Biochemist: The target is chloramphenicol acetyltransferase, a bacterial antibiotic-resistance enzyme. Its site combines strands, loops and a helical patch, and the binder is a 94-residue minibinder.

Target: MGGNHTHRMDWFSLYPFMDNIEDAYVGKGDTHIHDGAWIGMRAMIMPGVTIGEGAIIATNSVVSKDVEPYSIVGGIPAKHLKYRFEPHVIEQLLSLKIYEWSAKKFETLRPLLCQSSISLLLKAESEYTE

Starting binder: SDSDEPEAYMVLPFELPRELSEKELEELRREGDKIIKDIFKEYEVAIAYRIPEGKSILQLLVFVRVKSVFSISLEKFLEAKRRFREALEKVLAQ

Here is the predicted structure of the unmutated complex.
């Protein structure tokens, strides 16, 4: 009846700038795409690949290996190009688990996310109480 | 222009504790569309929702027309994660 009609495996909300929804490859069950990953159009992510938090996959890339968090990769096959932030910043962002923050924690620490100083964010986070 | 700007999308996964009905999915799409259009109001965006086969995960996909994804602050995606999680929790509480 109504409940059994709810298995929507894929659906898209189309907007004027997208001519072909299949160009937006979103990976299949064996892939694992973490929070905040950016996937360029027509990039192919092979089964079994993990895309780390905040990674960027360039347009038209073929990704056959796991991508580190906050790494920018591209090409056929995709290779590491650079990191989005300095390595120590990435380590600290990962330790903070920013995508898991409560609404209160996010609103309290939001101003520091726009700062260039990871040390101020770390200090404020270590002092934060719910 | 549409043809001159690169297209990319951000992925935000959400764990699902149970299957969602078609009605619940429609409600989430409606709320998610409002949330994302508000957060990314200065951008031309498209939104997609996907539940990969065999997984209990809902993927929110935010397509943004920009010359560089580096111009989009991390804060926007954290806000999107937070607000959509809130919407999801409300739907699950029915």
């Amino acid at each position: 009846m109504g409940g059994n009609h709810t298995h929507r495996m894929d659906w898209f909300s189309l907007y004027p700038f997208m001519d072909n929804i299949e160009d937006a490859y979103v990976g299949k069950g064996d892939t694992h795409i973490h929070d905040g990953a950016w996937i360029g159009m027509r990039a192919m992510i092979m089964p079994g690949v993990t895309i780390g938090e905040g990674a960027i996959i360039a347009t038209n890339s073929v990704v056959s290996k796991d991508v580190e968090p906050y790494s920018i990769v591209g090409g056929i096959p995709a290779k590491h190009l650079k990191y989005r932030f300095e390595p120590h910043v990435i380590e600290q962002l990962l330790s903070l688990k920013i995508y898991e923050w409560s609404a209160k924690k996010f609103e309290t620490l939001r101003p520091l996310l726009c700062q260039s100083s990871i040390s101020l964010l770390l200090k404020a986070e270590s002092e934060y109480t719910e | 222009s549409d043809s001159d700007e690169p297209e990319a999308y951000m992925v935000l996964p959400f764990e699902l504790p149970r299957e969602l009905s078609e009605k619940e999915l429609e409600e989430l799409r409606r709320e998610g569309d409002k949330i994302i259009k508000d957060i990314f109001k200065e951008y031309e965006v498209a939104i997609a929702y996907r539940i990969p086969e065999g997984k209990s995960i809902l993927q929110l996909l935010v397509f943004v027309r920009v010359k560089s994804v580096f111009s989009i602050s991390l804060e926007k995606f954290l806000e999107a994660k937070r607000r959509f999680r809130e919407a999801l929790e409300k739907v699950l509480a029915q």

Structural biologist: Every structure and binding outcome here is computed, with nothing measured. Each mutant is made from the best design so far, the incumbent, and compared with it.

Biochemist: Binder Val11, in the first strand, touches target Ile33 and forms backbone hydrogen bonds with Gly36 and Ala37. Does Val11→Phe at least match the incumbent?

Structural biologist: No, it is predicted to fall short. Phe11 still touches Ile33, but the backbone bonds vanish and the binder shifts. The ring probably pries the paired strands apart.

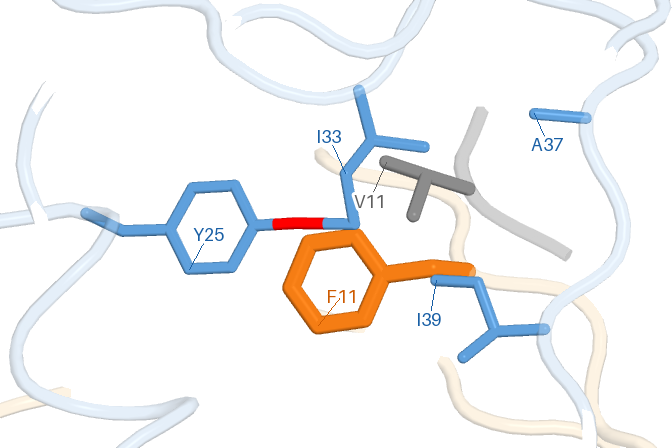
Val11→Phe beside target Ile33 and Ala37, with the old side chain gray, the new orange and target residues blue. Only one of the repeated predictions is pictured each time, with dashes for its possible hydrogen bonds; only those that persist from model to model count as bonds in the text.

Biochemist: Binder Phe63, in the third strand, contacts target Phe17, Met18, Ala24 and Met41. Would Phe63→Val hurt the grip?

Structural biologist: Yes, predicted binding weakens. Valine reaches only Phe17 and Met18, apparently too small to cover this hydrophobic patch.

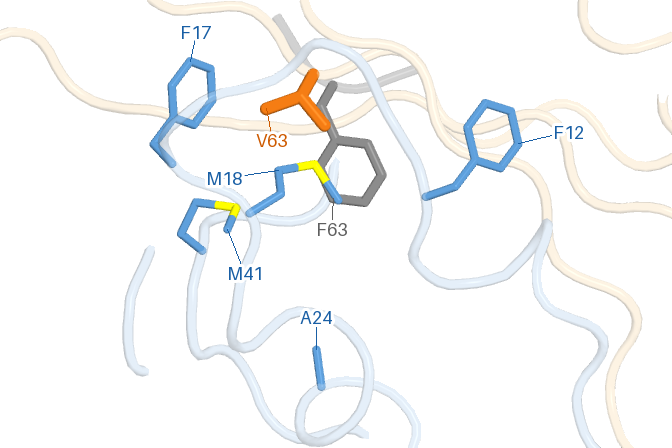
Phe63→Val with target Phe17, Met18, Ala24 and Met41.

Biochemist: Binder Leu78, in the second helix, sits against target Ile98, Tyr99, Phe106 and Leu113. Does Leu78→Tyr impair binding?

Structural biologist: Yes, modelled binding is impaired. Tyrosine hydrogen-bonds to the target's Trp101 backbone but loses Ile98 and Leu113. Its long, polar-tipped ring likely fits this hydrophobic cluster poorly.

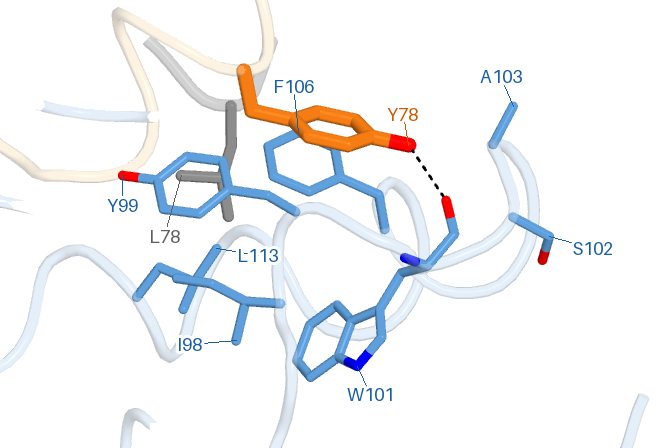
Leu78→Tyr with target Ile98, Tyr99, Trp101, Phe106 and Leu113.

Biochemist: Binder Leu12, in the first strand, rests on target Tyr99. Does Leu12→Tyr strengthen the hold?

Structural biologist: No, predicted binding gets far weaker. Tyr12 loses Tyr99 and only grazes target Asp35, and the binder moves. There may be no room for a ring.

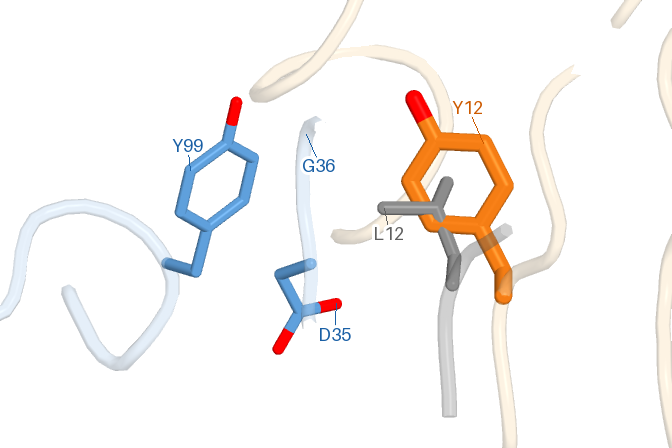
Leu12→Tyr with target Asp35, Gly36 and Tyr99.

Biochemist: Binder Val69, in a loop, touches target Trp38 and Ile56. Does Val69→Ser lose or gain affinity?

Structural biologist: It loses a great deal of predicted affinity. Serine leaves Trp38 and merely brushes Ile56. A small polar group presumably cannot replace valine's hydrophobic packing.

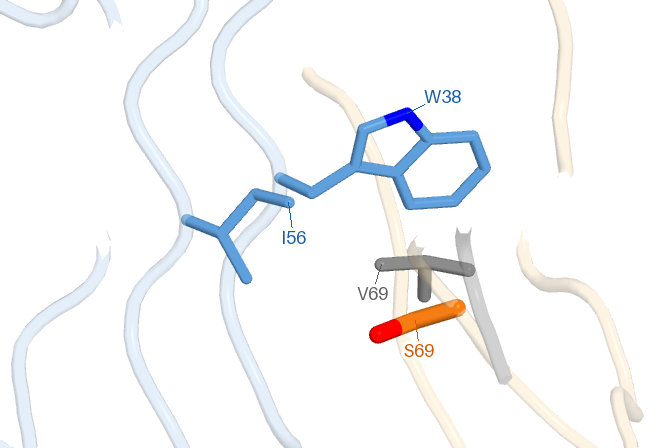
Val69→Ser with target Trp38 and Ile56.

Biochemist: Binder Lys81, in the second helix, lies against target Tyr99 and forms a salt bridge with Asp35. Is Lys81→Met good or bad for binding?

Structural biologist: Computed binding drops sharply. The mutant cannot be placed reliably, so its contacts are unknown. Losing the positive charge opposite Asp35 is a plausible cause.

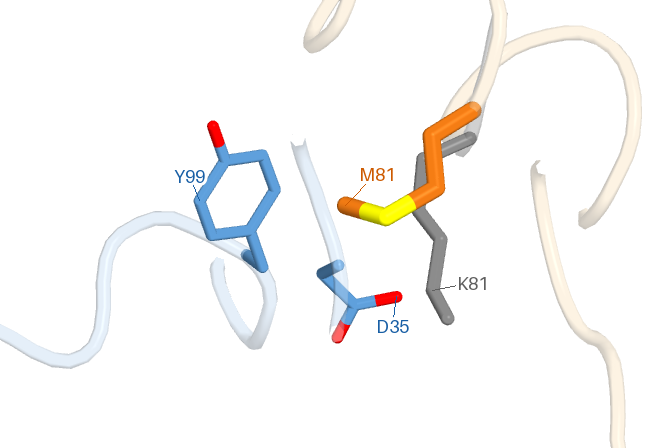
Lys81→Met with target Asp35 and Tyr99.

Biochemist: Back to binder Leu78, among target Ile98, Tyr99, Phe106 and Leu113. Is Leu78→Val at least as good as the incumbent?

Structural biologist: Yes, it is predicted to surpass it by far, and becomes the incumbent. Valine keeps the same partners. Elsewhere, binder Leu12 gains target Asp35, binder Arg29 meets target Ser13, and binder Tyr49 pairs backbones with target Phe12. A side chain shorter than leucine or tyrosine may let the whole binder seat better.

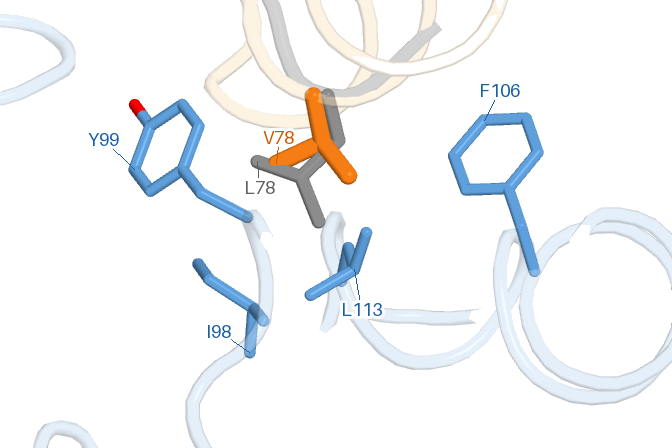
Leu78→Val with target Ile98, Tyr99, Phe106 and Leu113.

Biochemist: Binder Phe70, in a loop, contacts target Ile56 and Ile72. Would Phe70→Leu loosen the grip?

Structural biologist: No, binding is expected to hold steady, so the incumbent stays. Leucine keeps Ile56 and trades Ile72 for target Arg84, suggesting the ring is dispensable.

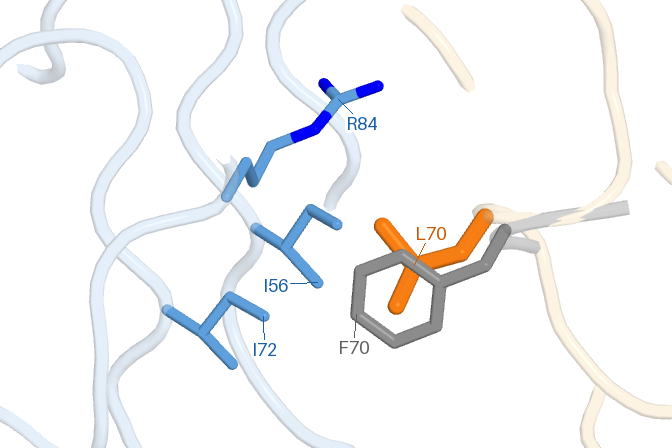
Phe70→Leu with target Ile56, Ile72 and Arg84.

Biochemist: Binder Glu75, in the second helix, forms a salt bridge with target Arg110 and touches Phe106, Leu113 and Cys114. Does Glu75→Ala impair binding?

Structural biologist: No, predicted binding is left intact, though the edit isn't kept. Alanine retains only Phe106 and Leu113. The bridge seems to add little, perhaps because binder Glu79 can also pair with Arg110.

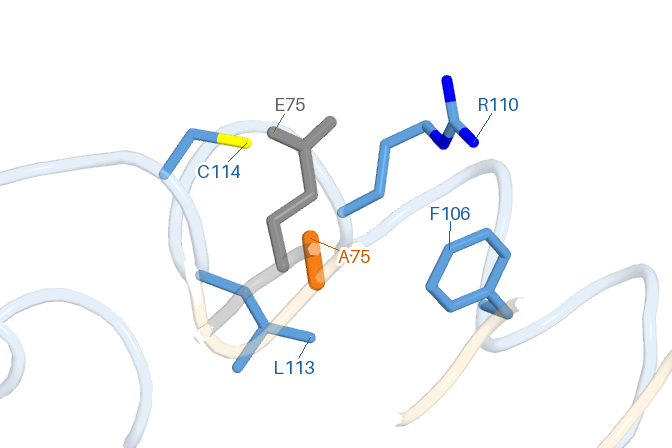
Glu75→Ala with target Phe106, Arg110, Leu113 and Cys114.

Biochemist: Binder Leu20, in a loop, has no lasting contact with the target. Does Leu20→Phe strengthen binding?

Structural biologist: No, modelled binding stays roughly where it was, and leucine remains. Phenylalanine finds no consistent partner either, and hydrogen bonds rearrange elsewhere without evident benefit.

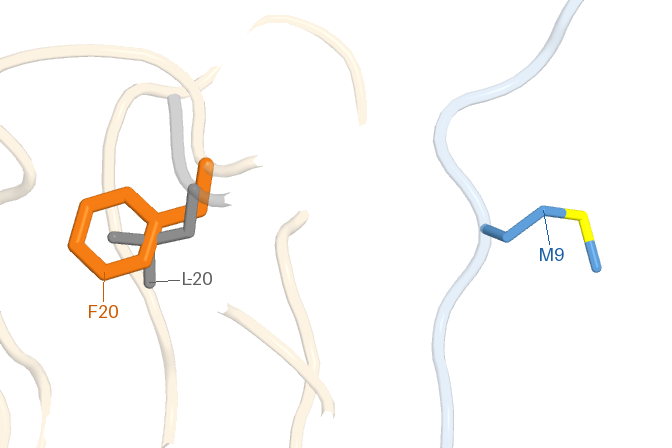
Leu20→Phe with target Met9.

Biochemist: Binder Phe77, in the second helix, leans on target Trp38 and Tyr99. Does Phe77→Asp lose or gain affinity?

Structural biologist: It gains predicted affinity, and this mutant becomes the incumbent. Aspartate keeps both partners and hydrogen-bonds to Trp38. Binder Phe40 also reaches Trp38, while binder Ala8 leaves it and some other contacts lapse. Tryptophan's ring NH is a donor, so offering it an acceptor may explain the gain.

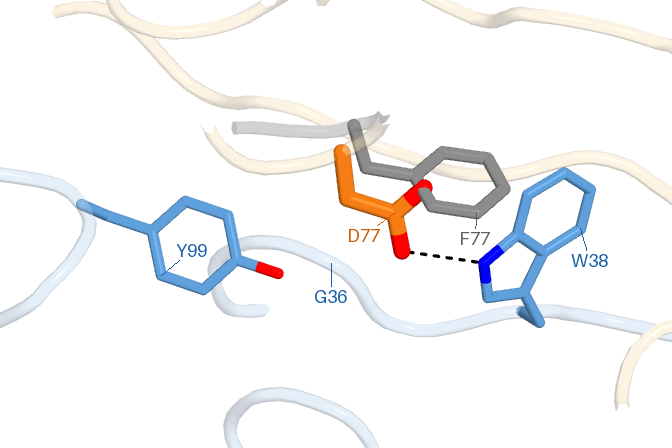
Phe77→Asp with target Trp38 and Tyr99.

Biochemist: Binder Pro13, in the first strand, touches target His34 and Asp35. Is Pro13→Asn helpful or harmful?

Structural biologist: Neither, really. Computed binding holds steady, and proline stays. Asparagine hydrogen-bonds to target Asp35 and the Ile33 backbone, which may only repay the cost of shedding water.

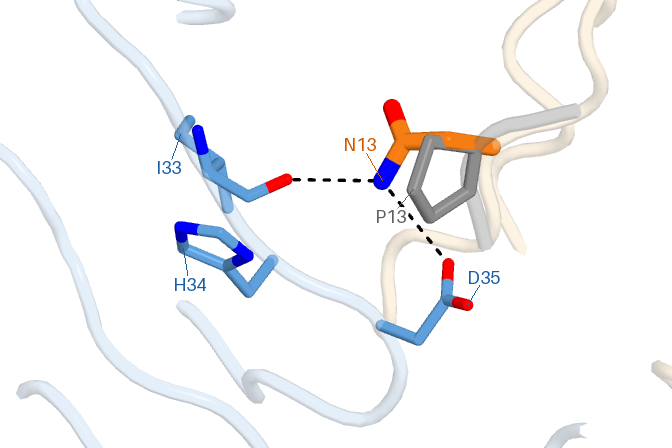
Pro13→Asn with target Ile33, His34 and Asp35.

Biochemist: Binder Arg82, in the second helix, contacts target Ala103 and Phe106 and forms a salt bridge with Glu107. Does Arg82→Val measure up to the incumbent?

Structural biologist: Yes, it matches it in the prediction, without replacing it. Valine keeps Ala103 and Phe106 but loses the bridge, so packing probably matters more than charge here.

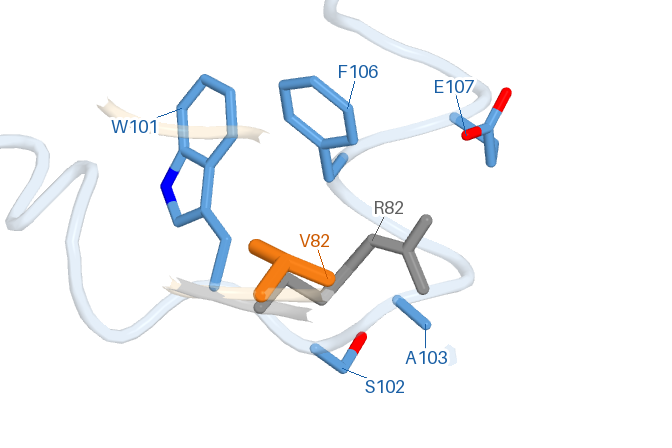
Arg82→Val with target Ala103, Phe106 and Glu107.

Biochemist: Binder Phe70 still touches target Ile56 and Ile72. With Asp77 now in the binder, does Phe70→Leu tighten the hold?

Structural biologist: No, predicted binding is again about level, and phenylalanine stays. This time leucine keeps both isoleucines, so either hydrophobic side chain seems adequate.

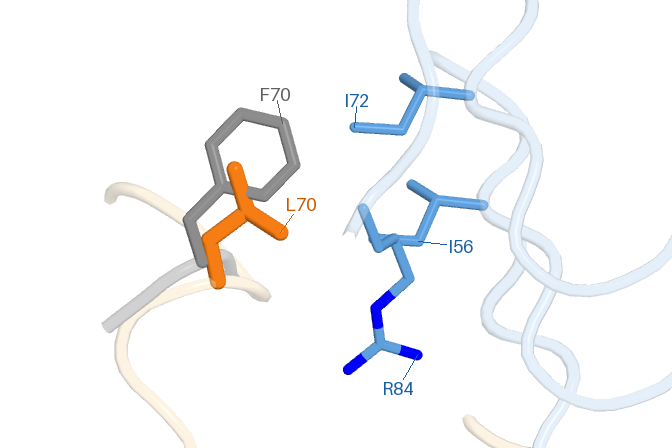
Phe70→Leu with target Ile56, Ile72 and Arg84.

Biochemist: Binder Leu58, in the third strand, has no regular partner on the target. Would Leu58→Met hurt the grip?

Structural biologist: No, binding is expected to hold steady, and the incumbent stands. Methionine doesn't engage the target consistently either. Contacts appear elsewhere, with target Phe17 and Ala24, but apparently add little.

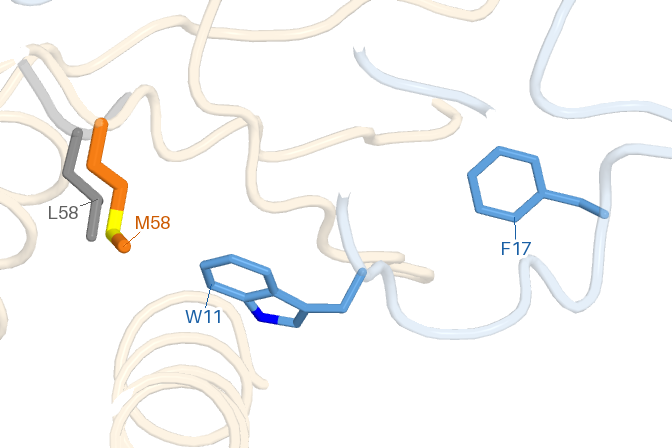
Leu58→Met with target Trp11 and Phe17.

Biochemist: Binder Glu75 now touches target Phe106 and keeps its salt bridge with Arg110. Does Glu75→Val impair binding?

Structural biologist: No, modelled binding is intact, and glutamate stays. Valine loses the bridge but contacts target Phe106, Arg110, Leu113 and Cys114, while binder Val78 lets go of Leu113. As with alanine, the charge looks optional.

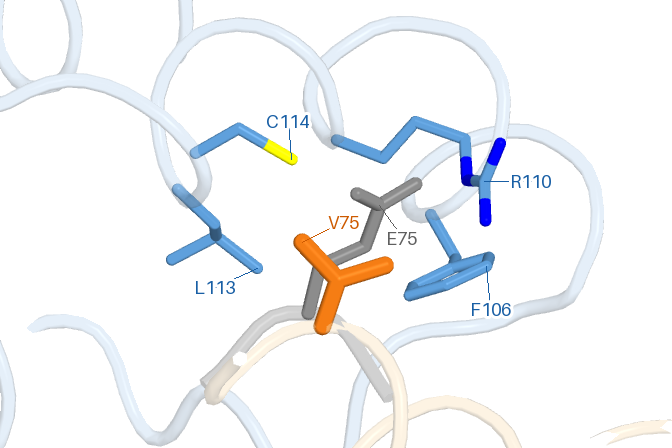
Glu75→Val with target Phe106, Arg110, Leu113 and Cys114.

Biochemist: Which design comes out best overall?

Structural biologist: The one carrying Leu78→Val and Phe77→Asp. It is predicted to bind far better than the start, with a confidently modelled interface.

Its sequence: SDSDEPEAYMVLPFELPRELSEKELEELRREGDKIIKDIFKEYEVAIAYRIPEGKSILQLLVFVRVKSVFSISLEKDVEAKRRFREALEKVLAQ

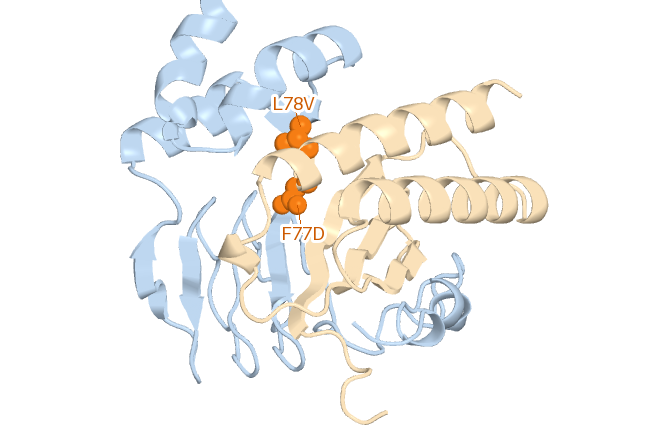
The final complex, with the target pale blue, the binder pale orange and side chains differing from the start as orange spheres.

Biochemist: So what does this target want from a binder?

Structural biologist: The predictions favor a first strand whose backbone, at binder positions 7, 9 and 11, pairs with target Met41, Ile39, Ala37 and Gly36. They prefer binder Val11 and Leu12 to the aromatic replacements tried. For hydrophobic cover they favor the large Phe63 by target Met41, Val69 against target Trp38 and Ile56, and either phenylalanine or leucine at binder position 70.

On the binder's second helix, they favor Asp77 as a hydrogen-bond partner for target Trp38, compact Val78 in the cluster around target Ile98 and Phe106, and positive Lys81 opposite target Asp35. The salt bridges from binder positions 75 and 82 each appear dispensable, and extra hydrogen bonds at 13 bring no predicted gain. What the predictions disfavor in the binder is added bulk at 11, 12 or 78, a small side chain at 63, a small polar one at 69, and loss of the charge at 81.